A tyrosine on a β-strand, with a leucine, a valine and several glutamates on the strands around it, marks the site studied here on a lipoyl-binding domain-containing protein from Chloroflexota. The binder is a helical minibinder of 68 residues. All structures and binding outcomes are predictions, with no affinity measurements behind them.

Target sequence: MALIEVKMPKYGMTMTHGIIAKWHVSEGDHIEKGQPLLTIETEKVSTDLEAPASGTVVELTFAQDDEAEVGAVIAYIEES

Starting binder: SEDSSAEGRRARRARRRRVRARVLAVVRDLVARGASEREKEEMREVARRLAEEDESSRDFARALIRML

A model of the two together, with the target as the first chain:
């Protein structure tokens, strides 16, 4: 089993952070690779970030409406 | 004030995230280099204490133990 770090991606050259507009999953949920995890909002775009692996959502480290810096771990997934 | 309280909560979450990153890095290293069972058990004990001292870390700690 592997513990996967999901990080706030960089969508544009000047992006320094994104807002957690909505979580589509909860801690304890089973998820599939490619499933939408959350909607990220930036100055220029609102888009979904997809699960990088199938497994269980272990932890969501930022709340809805929180600001997360690029590269911050926003979730942990235990790959199954 | 309200801003100080919100700032305090953000600071605590940030510290928690840093601790998680550090502990996960150690566990990954132990697994990658095929560490001894003694080293792994010492890290399992660290993970167990994390879960005992901070209820919100319970599931993270259990996942670490499963990696080892």

At the start, binder helix 1 sets its arginines against the target's Glu5, Glu59 and Asp66. Helix 3 lies over the target's Leu3 and Tyr76 and reaches Glu78.

The first trial, M67W, replaces a helix 3 methionine that rests on the target's Leu3. Predicted binding after the swap is greatly reduced, and the starting design stays. Trp67 keeps Leu3, reaches Met1 and Ala2, and hydrogen bonds to the Met1 backbone. However, binder Arg17 loses the target's Thr61, and binder Asp59 approaches the like-charged Glu27. The bulky ring probably shifts the whole binder.

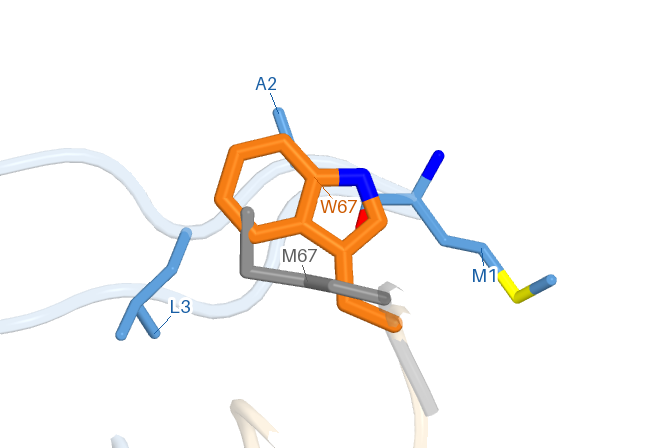
M67W beside target Met1, Ala2 and Leu3, with the old side chain gray, the new one orange and target residues blue. Only one of the repeated predictions is pictured each time, with dashes for its possible hydrogen bonds; a bond that most other predictions lack is treated as absent in the text.

S56F changes a binder loop serine with no lasting target contact. The binder is now expected to bind more readily, and this becomes the best design so far. Phe56 only grazes the target's Glu59, but neighboring Ser57 gains a hydrogen bond to the target's Val58 backbone, and binder Arg13 and Arg20 settle against Ala63 and Thr61, respectively. The ring may help mainly by positioning the loop.

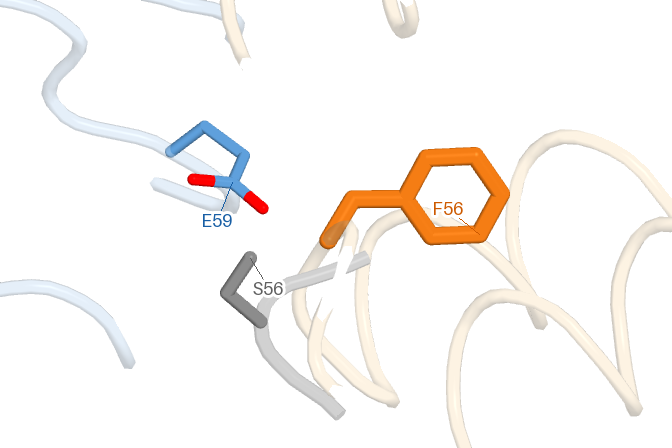
S56F with target Glu59.

E53A removes a helix 2 glutamate that does not engage the target. The computed result is that binding holds steady, so the swap is not kept. Ala53 makes no contact either, consistent with a position outside the interface.

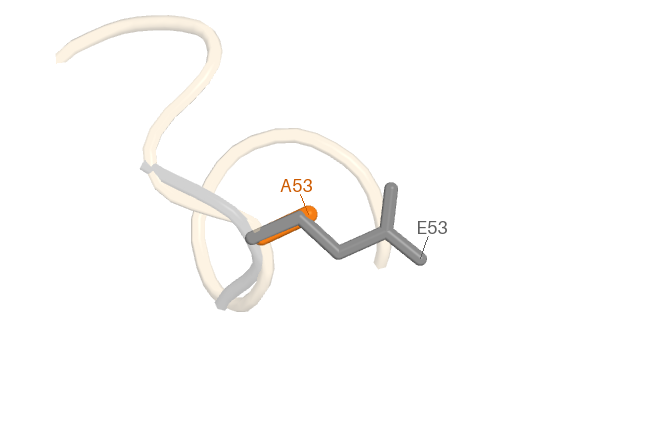
E53A, with no target residue near enough to draw.

F60K replaces the helix 3 phenylalanine lying against the target's Leu3, Glu59 and Tyr76. Here, modelled binding suffers badly, and Phe60 stays. Lys60 forms a salt bridge with Glu59 and touches Val58 and Tyr76, but leaves Leu3, while binder Ser57 loses its backbone hydrogen bond to Glu59. An ion pair apparently cannot substitute for a ring covering this hydrophobic patch.

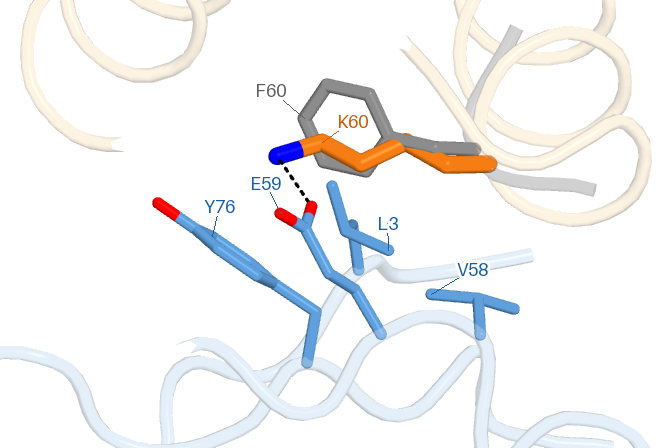
F60K among target Leu3, Val58, Glu59 and Tyr76.

A21Y enlarges a helix 1 alanine that just brushes the target's Tyr76. Predicted binding after this swap is much weaker, and it is discarded. The variant cannot be placed reliably on the target, so its contacts are unknown. There may simply be too little room for a ring.

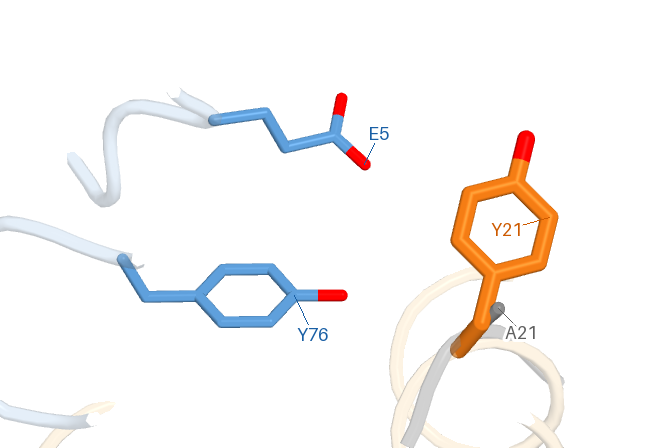
A21Y laid onto the earlier design's pose, with target Glu5 and Tyr76.

R13G/L24I alters two helix 1 residues: Arg13 touches the target's Ala63 and pairs with Asp66, while Leu24 contacts Leu3, Glu5 and Tyr76. The binder is now expected to bind far less readily, and neither swap is kept. Gly13 loses its hold on the target, and Ile24 retains only Leu3 and Tyr76. The missing salt bridge could be responsible, as could the lower helix propensity of both replacements.

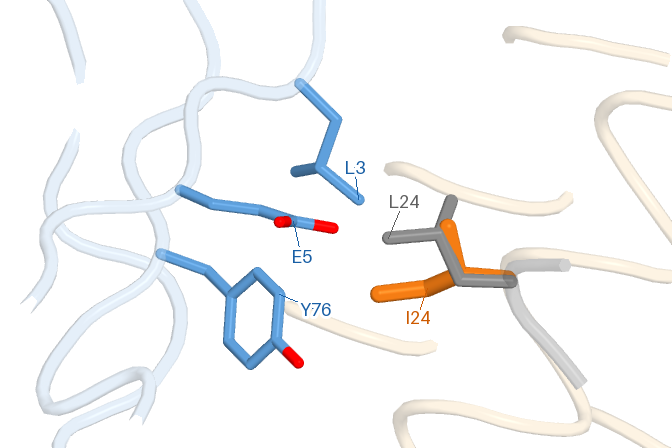
L24I with target Leu3, Glu5 and Tyr76.

E55Y/D59F replaces a loop glutamate with no stable target contact and a helix 3 aspartate that touches the target's Val58. The computed result is a large improvement in binding, making this the best design so far. Binder Phe59 spreads across the target's Glu27, Gly28 and Val58, whereas Tyr55 stays unengaged. Glycine leaves room for a ring to lie close, and removing two negative charges should suit an acidic surface. The contacts point toward Phe59, but neither swap is tested alone.

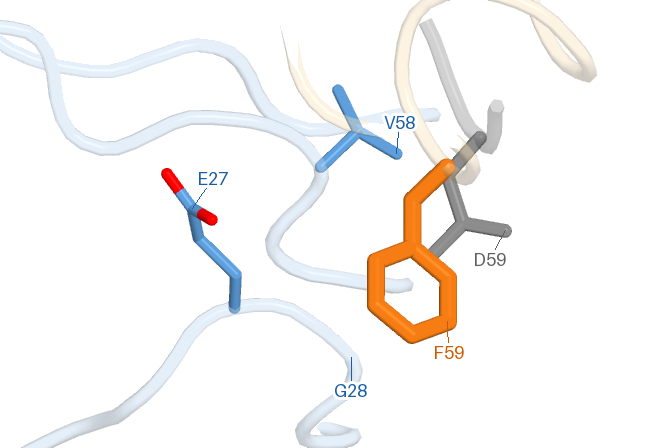
D59F with target Glu27, Gly28 and Val58.

D29S changes a helix 1 aspartate that has no partner on the target. In this case, modelled binding is essentially unaffected, and Asp29 stays. Ser29 is equally uninvolved, suggesting that charge here matters little.

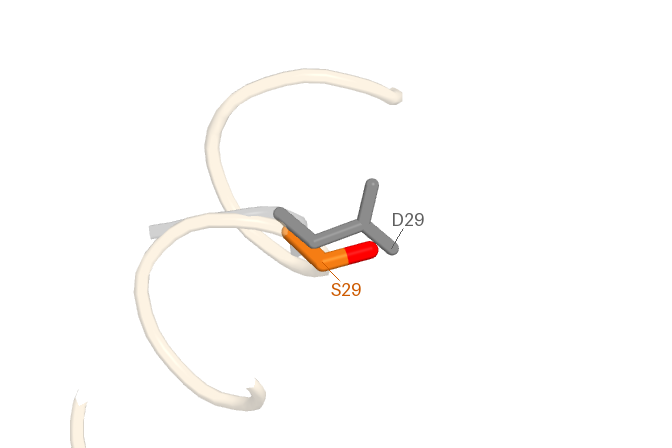
D29S, with no target residue within drawing range.

R17K/F60Y makes two conservative swaps. Binder Arg17 hydrogen bonds to the target's Thr61 backbone and lies against Thr61 and Phe62, while Phe60 covers Leu3, Glu59 and Tyr76. Predicted binding after the pair is reduced, and both are dropped. Lys17 disengages, perhaps because it lacks arginine's reach and flat guanidinium group. Tyr60 gains a backbone hydrogen bond with Val58 but leaves Leu3, and binder Arg28 loses its bond to the Leu3 backbone. Either swap could account for the decline.

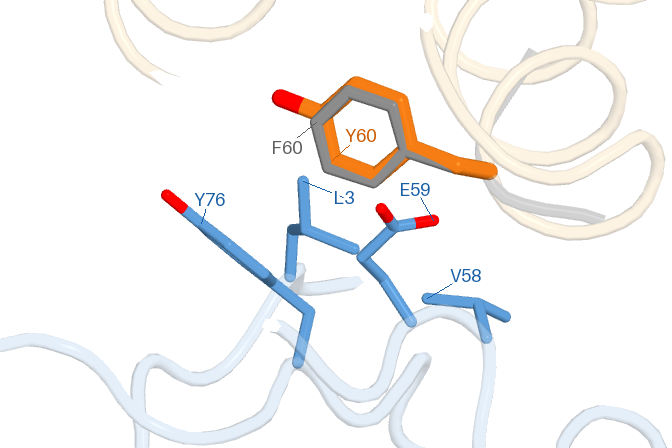
F60Y with target Leu3, Val58, Glu59 and Tyr76.

S1D changes the binder's first residue, which makes no persistent target contact. The binder is expected to bind about as before, so the swap is not retained. Asp1 also stays clear, as is plausible for a loose chain end.

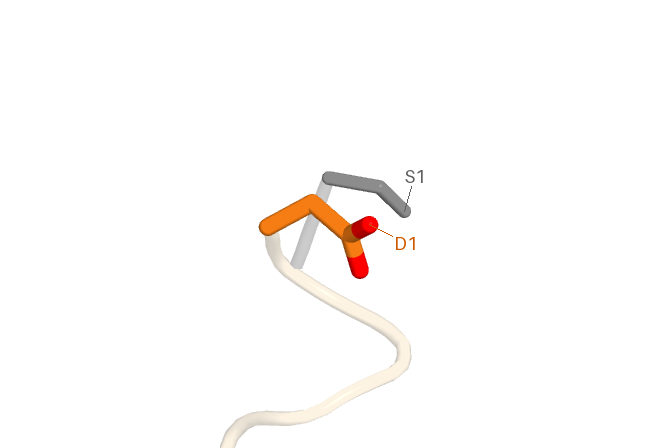
S1D, with no target residue close enough to show.

F60E puts an acid in place of the binder ring that contacts the target's Leu3, Glu59 and Tyr76. The computed result is that binding deteriorates sharply, and Phe60 stays. Glu60 touches Val58, loses Leu3 and Tyr76, and sits close to the target's Glu59. Charge repulsion probably compounds the loss of hydrophobic cover, despite a new salt bridge from binder Arg16 to Glu59.

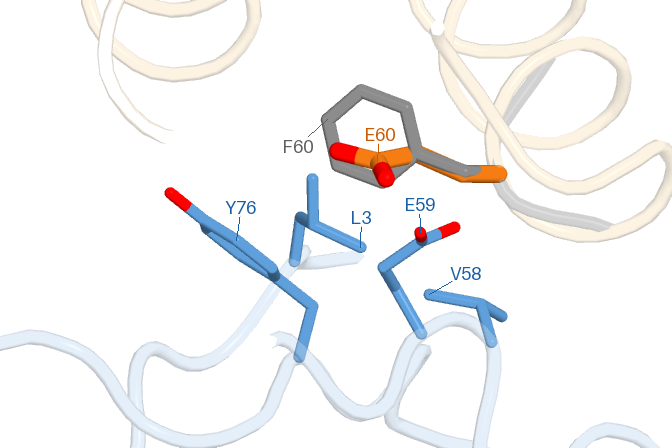
F60E with target Leu3, Val58, Glu59 and Tyr76.

S57A/F59L alters binder Ser57, which hydrogen bonds to the target's Glu59 and the Val58 backbone, and binder Phe59, which covers Glu27, Gly28 and Val58. With this pair, modelled binding suffers, and neither is kept. Ala57, lacking a hydroxyl, retains only its backbone bond to Glu59, and Leu59 reaches only Val58. Both losses plausibly contribute, but their shares cannot be separated.

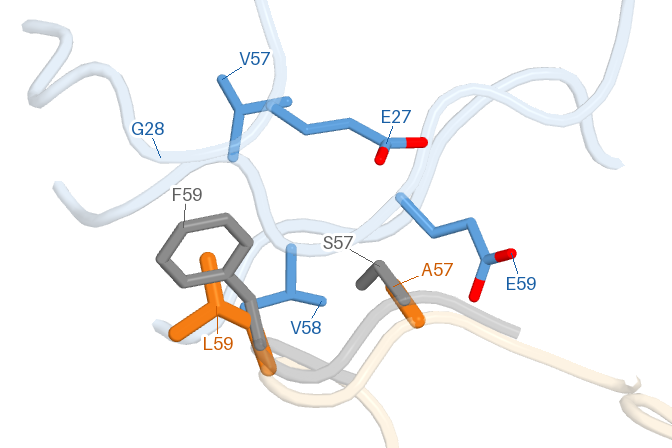
S57A/F59L with target Glu27, Gly28, Val57, Val58 and Glu59.

R20Y replaces a helix 1 arginine that rests on the target's Thr61 and forms a salt bridge with Glu59. Predicted binding after the swap is greatly reduced, and it is set aside. Tyr20 hydrogen bonds to Glu59 and touches Thr61 and Tyr76, while binder Arg16 takes over the salt bridge. These contacts do not explain the decline, although a rigid ring might crowd the interface.

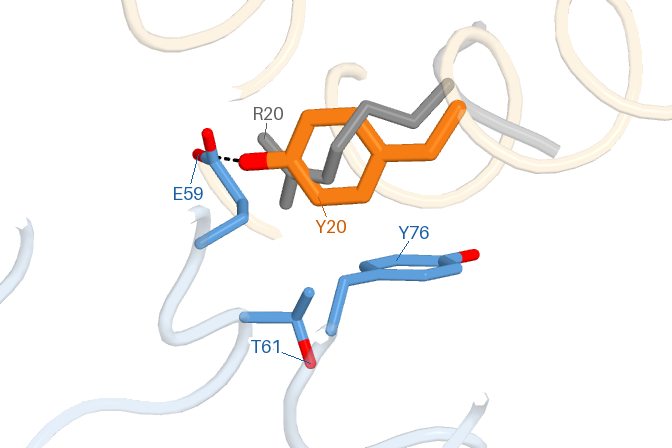
R20Y with target Glu59, Thr61 and Tyr76.

F56R replaces the binder loop phenylalanine that skims the target's Glu59. The binder is now expected to bind less readily, so Phe56 remains. Arg56 forms a salt bridge with the target's Glu27, but binder Ser57 loses its bond to the Val58 backbone and its own backbone bond to Glu59. This supports the inference that Phe56 helps seat the loop against the strand.

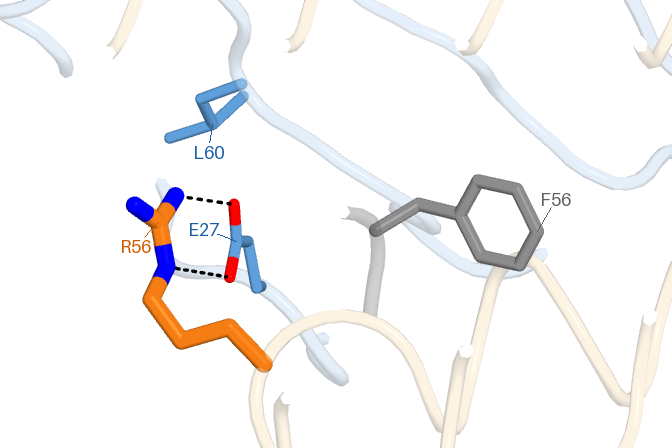
F56R, with the old binder laid onto the new pose, beside target Glu27 and Leu60.

R13V/F60E removes the binder arginine paired with the target's Asp66 and the ring over Leu3, Glu59 and Tyr76. The computed result is a severe deterioration in binding, and both swaps are dropped. No dependable pose emerges. Because F60E alone already carries a large predicted penalty, the effect of Val13 cannot be judged.

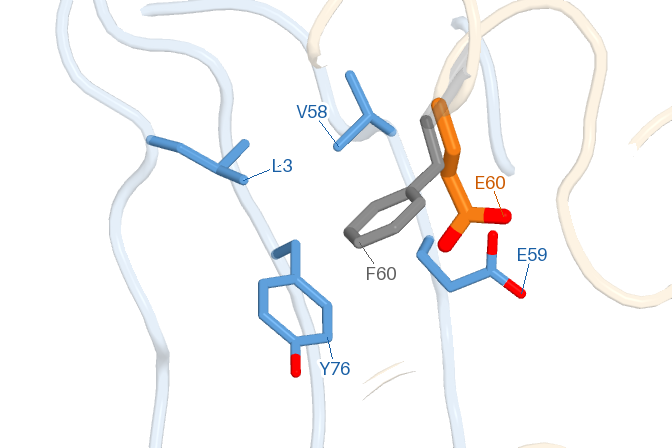
F60E laid onto the earlier design's pose, with target Leu3, Val58, Glu59 and Tyr76.

R20A shortens the binder arginine that contacts the target's Thr61 and pairs with Glu59. Here, modelled binding improves, giving a new best design so far. Ala20 only brushes Tyr76, binder Arg16 pairs with Glu59, and Phe60 extends its contact to Val58. The Arg16 bridge also appears with Tyr20, so it cannot be the whole explanation. A small side chain probably lets the binder settle more snugly.

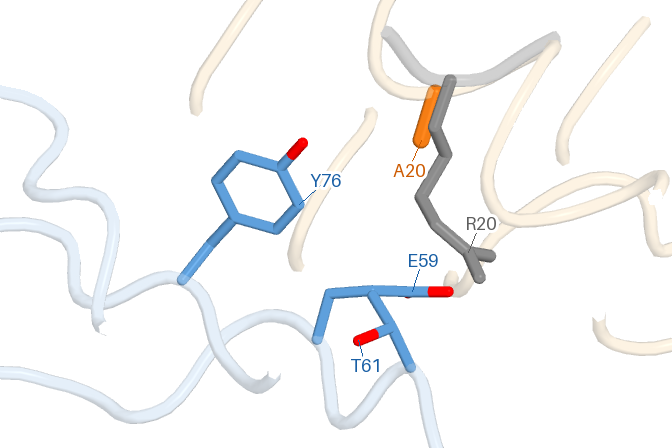
R20A with target Glu59, Thr61 and Tyr76.

The best design overall carries R20A/E55Y/S56F/D59F. It is predicted to bind far better than the starting design, and its interface is modelled with confidence.

Final binder: SEDSSAEGRRARRARRRRVAARVLAVVRDLVARGASEREKEEMREVARRLAEEDYFSRFFARALIRML

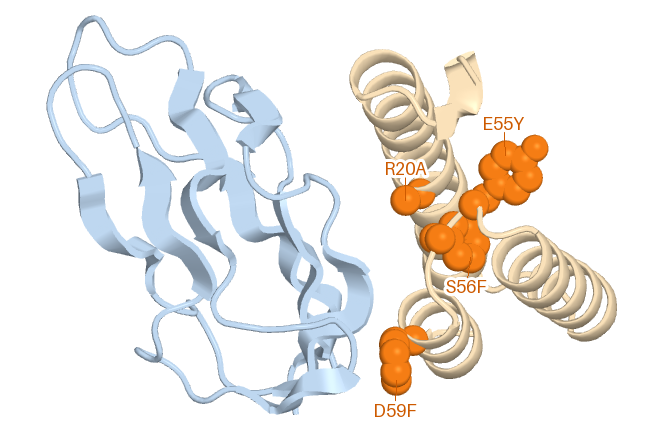
The final complex, with the target pale blue, the binder pale orange and side chains that differ from the start as orange spheres.

For this target, the predictions favor a hydrophobic center ringed by polar contacts. Binder position 60 prefers phenylalanine over the target's Leu3, Val58, Glu59 and Tyr76, flanked by Leu24 and Met67 on Leu3. The favored design also lays Phe59 across Glu27, Gly28 and Val58, while Ser57 hydrogen bonds along the target strand, apparently helped by Phe56. At the rim, binder Arg13, Arg16, Arg28 and Arg66 pair with the target's Asp66, Glu59, Glu5 and Glu78, respectively, and Arg17 holds the Thr61 backbone.

The predictions also favor small side chains at binder positions 20 and 21, and show little preference among the residues tried at 1, 29 and 53. They argue against tyrosine at 20 or 21, tryptophan at 67, either charge at 60, and salt bridges gained at the expense of hydrophobic cover or the loop's hydrogen bonds.